# Side-chain swaps in a minibinder against a TIGR00296 family protein

The surface covered on this TIGR00296 family protein spanned several helices, the strands between them and neighbouring loops. It mixed hydrophobic side chains with charged groups and exposed backbone. The binder was a 66-residue miniprotein with three helices.

Target sequence: MLTEEQGEFLVKLARRIIESFVRNEKIEKPKNIKPFMNEKRGVFCTLTKNGKLRGCIGLPYPTHKLVDAVVEAAVGSTQDPRFPSVTEDELKDIKIEISVLTTPKKIDATGEEILEKIKPKEDGLIIKYGFNQGLFLPQVWEELPNKTEFLDHLCLKAGLAPGYWKKPGVEFYGFRVQAFKEK

Starting binder sequence: MSRRERRRRRHRELYALWKERKEILIKRGIMTEEEIERFEEIMGFPFGDEFTARNLYRIFVFLLKR

The two are predicted to dock like this:
């Protein structure tokens, strides 16, 4: 779990990176690297403009050091294919949110046992079966509050038929999200 | 081309492919625009990760069978 000070640092880093990128200036990582920055973590960067979504891009799996993931997600959020590229004129109207995912932990559950082990609105979930893998952030519960529907759609996202979460050999990993908003 | 730039290019290409596929779902009357928007929100399109990108075709095939 990151502290408020660490979260504020990441948001300020994201702001600086975004402004440099949009202005075609050199992107520079922090010089004073702290241990938390080297932990591998999933990250999302969300941009809003006048209260509306302007871009949201992330690296949800913990494949990059946290500091590198924030840089990548921040740049990516300005280049979200759903929207025109962010322009310099827009920067004053943009608010940044950095979401940091906790390290996923394997849930000790087989088949329908998972129903008793997951908490709607709190748990993010990864399903893994062979080379098939899918991830839902906790916010997906808002759209899919029913556990069976949630798991069926997660299977689909992983490239599995609905209901595959009941099969032997399926692994589940749980995680939480810490969101840090720009003031 | 850097790894970061290649990733962004692939993301744009996958989004373009998904746009084409959702048009097919709409034209065939399988999903409404509203149903697709909700589905996109649920799935996190246009894909924050390589696993979702790899599964795009299989997801589309499942949707076609509705």
């Amino acid at each position: 779990m990151l502290t408020e000070e660490q979260g504020e640092f990441l948001v300020k880093l994201a702001r600086r990176i975004i402004e440099s990128f949009v202005r075609n200036e050199k992107i520079e990582k922090p010089k004073n690297i702290k241990p938390f920055m080297n932990e591998k973590r999933g990250v999302f960067c969300t941009l809003t403009k006048n209260g509306k979504l302007r871009g949201c891009i992330g690296l949800p799996y913990p494949t990059h050091k946290l500091v590198d993931a924030v840089v990548e997600a921040a740049v990516g959020s300005t280049q979200d294919p759903r929207f025109p590229s962010v322009t310099e004129d827009e920067l004053k109207d943009i608010k940044i949110e950095i979401s940091v995912l906790t390290t996923p932990k394997k849930i000790d559950a087989t088949g329908e046992e998972i129903l008793e082990k997951i908490k709607p609105k709190e748990d993010g979930l990864i399903i893994k079966y062979g080379f098939n893998q899918g991830l839902f952030l906790p916010q997906v519960w808002e759209e899919l509050p029913n556990k069976t529907e949630f798991l069926d759609h997660l299977c689909l996202k992983a490239g599995l038929a609905p209901g595959y979460w009941k099969k032997p050999g399926v692994e589940f990993y749980g995680f939480r999200v810490q969101a840090f908003k720009e003031k | 081309m850097s790894r970061r730039e290649r990733r962004r290019r692939r993301h744009r290409e996958l989004y373009a492919l998904w746009k084409e596929r959702k048009e097919i779902l709409i034209k065939r009357g399988i999903m409404t625009e509203e149903e697709i928007e909700r589905f996109e929100e649920i799935m996190g399109f246009p894909f924050g990760d390589e696993f979702t990108a790899r599964n795009l075709y299989r997801i589309f095939v499942f949707l076609l069978k509705r």

All structures and binding outcomes here were computational predictions, and none was measured. Each step made one swap in the working design, the best binder up to that point, and was compared with it.

## 1. p.Met43Asn

Met43, in the binder's second helix, packed against target Phe136, His153, Leu156 and Lys157, and its backbone hydrogen-bonded to Lys157. With asparagine there, the modelled interface deteriorated sharply, and the swap was dropped. No reliable pose emerged. A short, polar amide probably could not fill the largely hydrophobic space that methionine occupied.

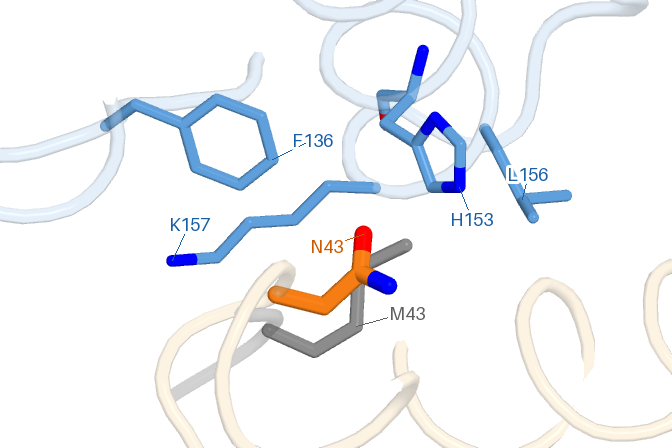
The p.Met43Asn variant laid onto the earlier pose near target Phe136, His153, Leu156 and Lys157, with the old side chain gray, the new one orange and target residues blue. Each close-up shows one of several predicted models, with close polar atoms joined by dashes; the discussion ignores those that don't recur across predictions.

## 2. p.Asp49Leu

Binder Asp49, in the loop between the second and third helices, lay against target Pro60 and Tyr61. The leucine variant underperformed badly in silico and was discarded. Its placement was too uncertain to read contacts from. Aspartate often stabilises turns, so the loop may have lost its shape.

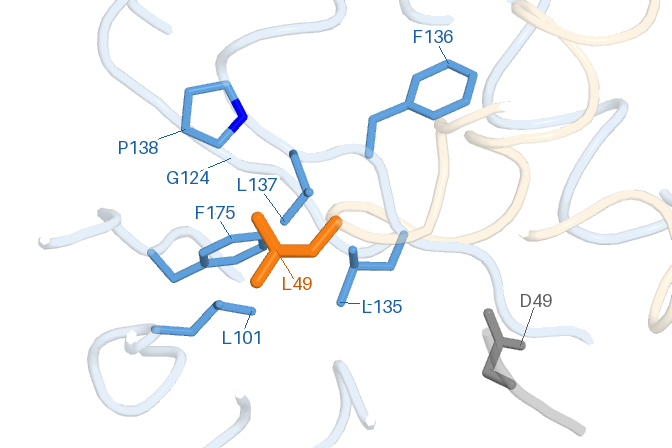
The p.Asp49Leu variant superposed on the earlier pose, with target Leu101, Gly124, Leu135, Phe136, Leu137, Pro138 and Phe175.

## 3. p.Phe51Leu

In the same binder loop, Phe51 rested on target Tyr61 and Gln133. Leucine caused a large deterioration in the modelled interface, so phenylalanine stayed. The variant could not be placed with confidence. Hydrophobicity alone seemed insufficient here, perhaps because the broad ring supported both the contact and the loop.

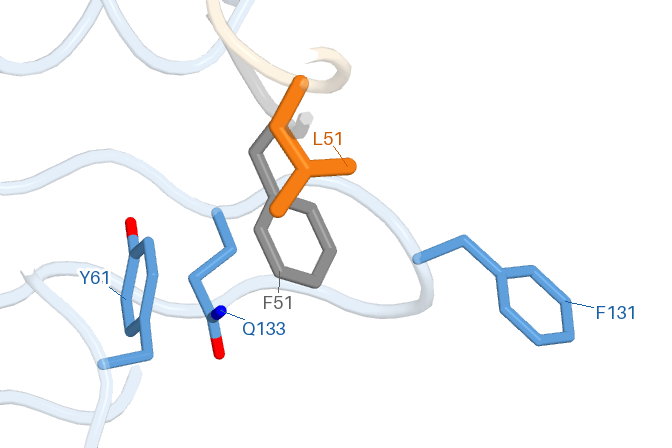
Position 51 in p.Phe51Leu, with target Tyr61, Phe131 and Gln133.

## 4. p.Arg58Met

Arg58, on the binder's third helix, lay against target Gly159 and hydrogen-bonded to its backbone. The methionine variant underperformed by a wide margin in silico and was set aside. Again, no dependable pose was found. Methionine is long but has no charge or side-chain hydrogen-bond donor, either of which may have mattered beside exposed backbone.

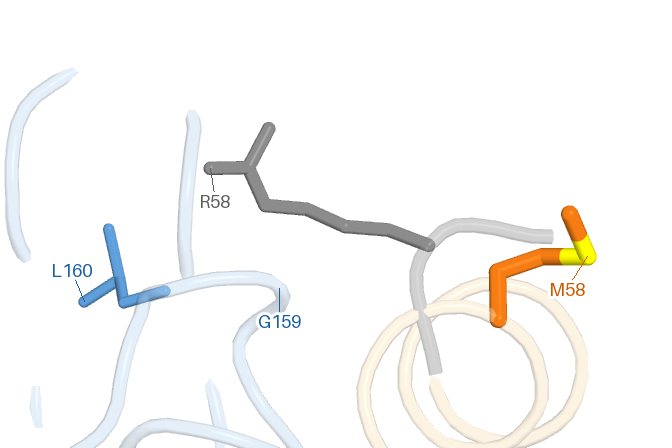
The p.Arg58Met variant overlaid on the earlier pose, beside target Gly159 and Leu160.

## 5. p.Phe62Tyr

Further along the binder's third helix, Phe62 contacted target Leu156, Leu160, Ala161 and Pro162. Tyrosine improved the modelled interface, and this variant became the working design.

Tyr62 kept only the Leu156 and Pro162 contacts. Elsewhere, binder Phe51 gained target Lys157, binder Asp49 and Phe51 left target Tyr61, and binder Arg4 stopped packing on target Glu72. The contacts did not explain the gain, though a ring with a polar tip may suit a partly exposed site.

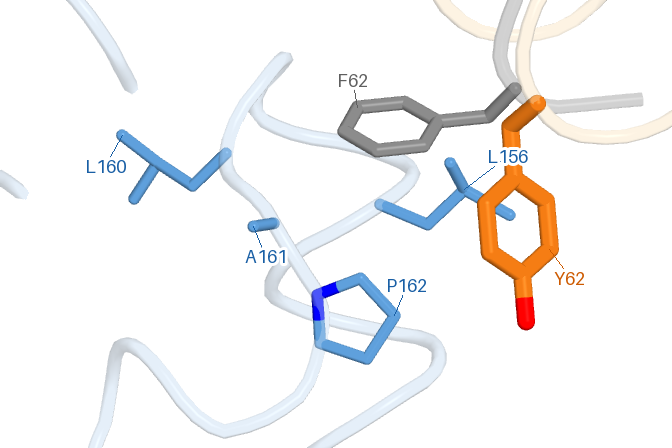
The p.Phe62Tyr swap beside target Leu156, Leu160, Ala161 and Pro162.

## 6. p.His11Tyr

In the working design, His11 of the first helix sat against target Ile57 and Pro81. Its tyrosine replacement underperformed in silico and was not kept. Tyr11 only grazed those residues, suggesting that the larger ring fitted less well. The binder loop also shifted, with Asp49 and Phe51 returning to target Tyr61 and Phe51 trading target Lys157 for Gln133.

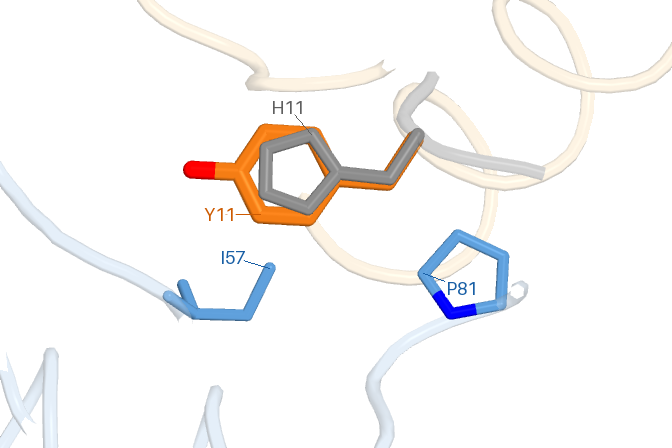
The p.His11Tyr swap next to target Ile57 and Pro81.

## 7. p.Phe47Leu

Binder loop residue Phe47 had no consistent contact with the target. After the swap to leucine, the modelled interface deteriorated severely, and the variant was dropped.

Leu47 packed on target Arg82, and binder Thr52 replaced Phe51 against target Lys157. Meanwhile, binder Arg4 and Arg8 lost their packing on target Val75 and Gln79, respectively. Such distant changes suggested that the ring had helped hold the binder in shape.

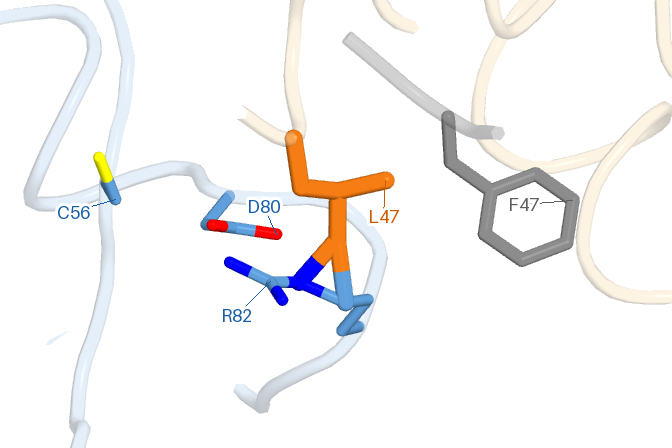
The p.Phe47Leu swap, with the old binder laid onto the new pose, near target Cys56, Asp80 and Arg82.

## 8. p.Arg3Glu

Arg3, near the binder's N-terminus, made no lasting target contact. Reversing its charge left the modelled interface essentially unchanged, and arginine was retained. Glu3 merely brushed target His64, consistent with a peripheral position.

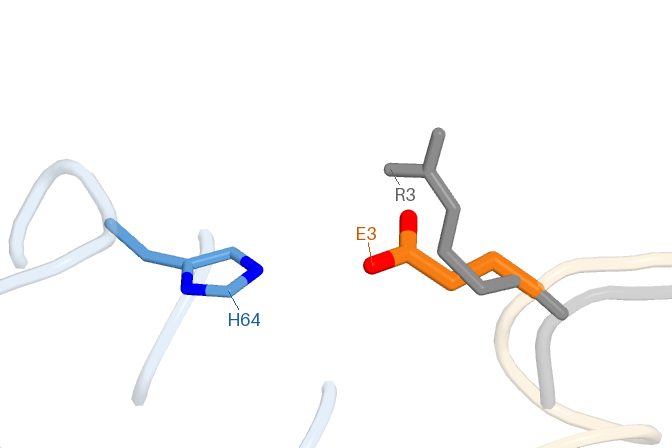
The p.Arg3Glu swap near target His64.

## 9. p.Arg4Phe

Binder Arg4 formed a salt bridge with target Glu72 and packed on target Val75. The phenylalanine variant performed about equally in silico and was not adopted. Phe4 lay against target His64 and Glu72, so new packing may have offset the lost charge pair.

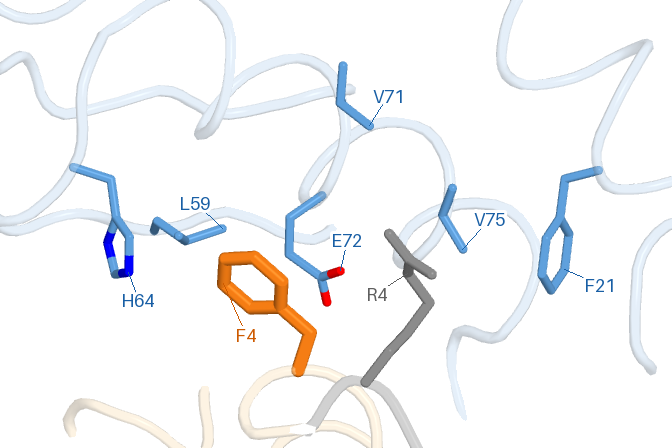
The p.Arg4Phe swap among target Phe21, Leu59, His64, Val71, Glu72 and Val75.

## 10. p.Tyr62Ile

Binder Tyr62 rested on target Leu156 and Pro162. With isoleucine, the modelled interface deteriorated, so tyrosine remained. Ile62 touched target Leu156 and Leu160 but missed Pro162, and binder Phe51 again moved from target Lys157 to Tyr61 and Gln133. Both aromatic residues had reached the proline, suggesting that a flat ring suited this site better than a short, branched chain.

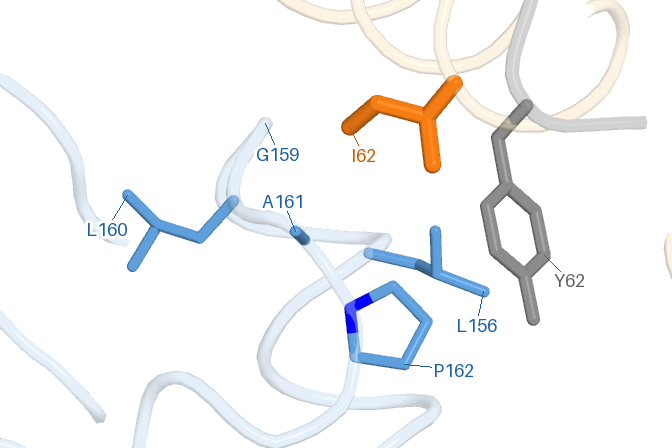
The p.Tyr62Ile swap with target Leu156, Gly159, Leu160, Ala161 and Pro162.

## 11. p.Arg8Phe

Arg8, on the binder's first helix, packed against target Gln79 and hydrogen-bonded to it. The phenylalanine variant outperformed the working design in silico and took its place.

Phe8 spread across target Val75, Gly76 and Gln79, while binder Arg4 let go of Val75. Glycine leaves a shallow hollow on a helix surface, and covering it with a ring probably outweighed the lost hydrogen bond.

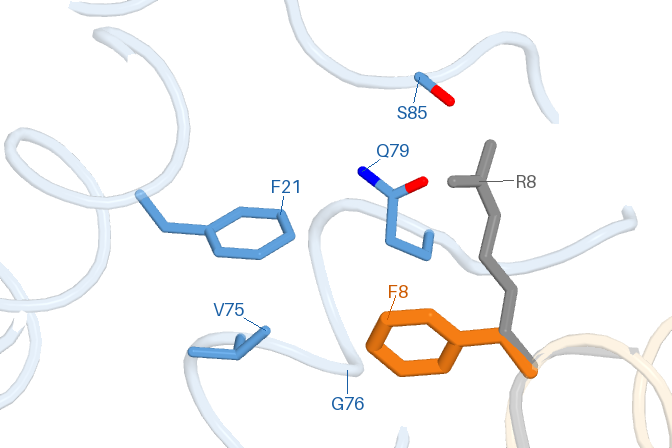
The p.Arg8Phe swap with target Phe21, Val75, Gly76, Gln79 and Ser85.

## 12. p.Phe45Glu

Binder loop residue Phe45 made only glancing contact with target Arg82. Glutamate underperformed in silico and was discarded. Glu45 skimmed target Phe44, Cys56 and Ile57 without forming a salt bridge, and binder Arg4 regained target Val75. A charge beside these nonpolar residues may have been costly, or the loop may have needed the ring.

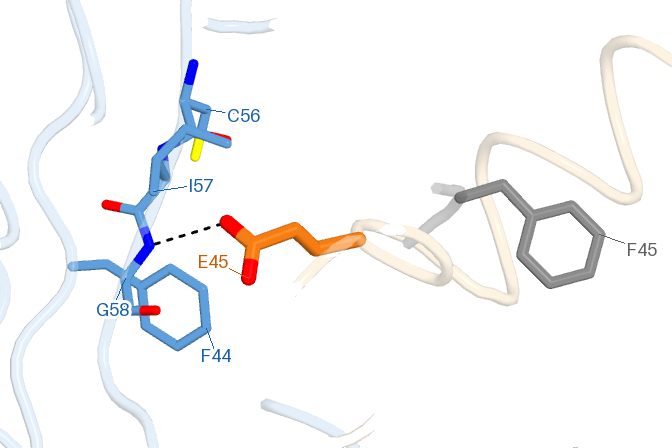
The p.Phe45Glu swap near target Phe44, Cys56, Ile57 and Gly58.

## 13. p.Arg3Glu

Binder Arg3 still lacked a steady partner in the working design, which now carried Phe8 and Tyr62. Glutamate made no appreciable difference in silico and was left out. This time Glu3 hydrogen-bonded to target His64, but such an exposed bond probably gained little over bonding to water.

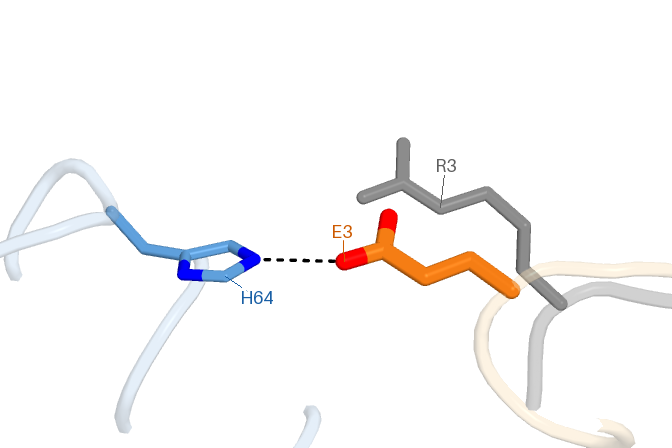
The p.Arg3Glu swap and target His64.

## 14. p.Arg58Lys

By this point, binder Arg58 simply packed on target Gly159. The modelled interface held about level with lysine, and arginine stayed.

Lys58 lightly touched target Asn132 and Gly159. Binder Glu50 lost its packing on target Pro60 and its salt bridge to Lys157, while binder Asp49 and Phe51 settled on target Tyr61. Together with the methionine result on the starting design, this suggested that a positive, hydrogen-bonding tip mattered more than arginine's exact shape.

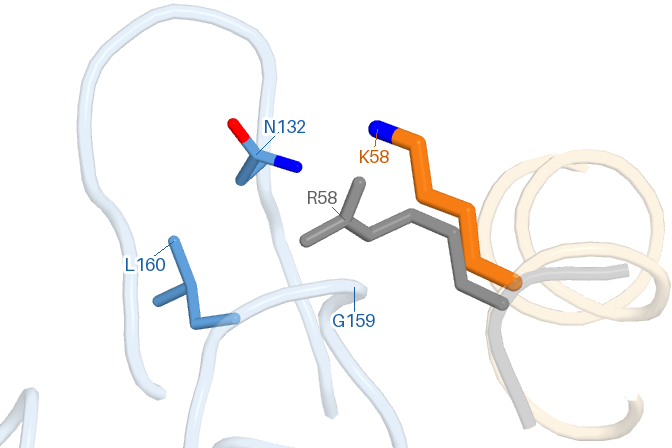
The p.Arg58Lys swap beside target Asn132, Gly159 and Leu160.

## 15. p.Ile42Leu

Ile42, in the binder's second helix, nestled among target Phe136, Glu143, Leu144 and His153. Its isomer leucine underperformed in silico and was not carried forward. Leu42 kept only Glu143 and Leu144, and binder Met43 also lost target His153. The position of the side-chain branch apparently determined how well this pocket was filled.

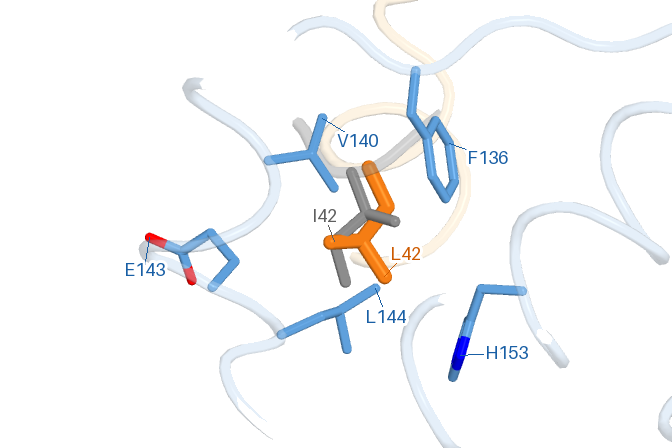
The p.Ile42Leu swap among target Phe136, Val140, Glu143, Leu144 and His153.

## The resulting design

The best design was p.Arg8Phe + p.Phe62Tyr. It outperformed the starting binder in silico, and its interface was predicted with confidence.

Final binder sequence: MSRRERRFRRHRELYALWKERKEILIKRGIMTEEEIERFEEIMGFPFGDEFTARNLYRIFVYLLKR

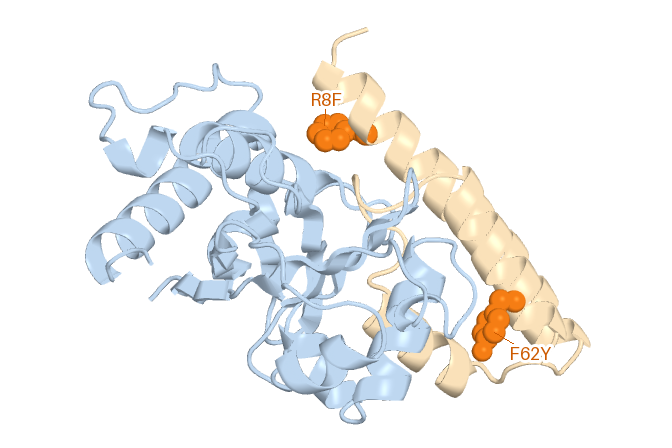
The whole final complex, with the target pale blue, the binder pale orange and the side chains of p.Arg8Phe + p.Phe62Tyr as orange spheres.

## What the predictions favored on this target

At the centre, the predictions favored closely fitted hydrophobic side chains: binder Ile42 and Met43 against target Phe136 and His153, with Met43 also reaching Leu156 and Lys157. On the flanks, they favored rings, with binder Phe8 over target Val75, Gly76 and Gln79, and binder Tyr62 on target Leu156 and Pro162. They also preferred histidine to tyrosine at binder position 11, beside target Pro81, and a basic residue at position 58, beside target Gly159.

The binder loop fared best with Phe45, Phe47, Asp49 and Phe51 intact, even where direct contact was slight. Binder positions 3 and 4 tolerated the swaps tried. The changes to avoid, by these predictions, were a short polar residue at 43, different branching at 42, loss of the charge at 49 or 58, and removal of the rings at 45, 47, 51 or 62.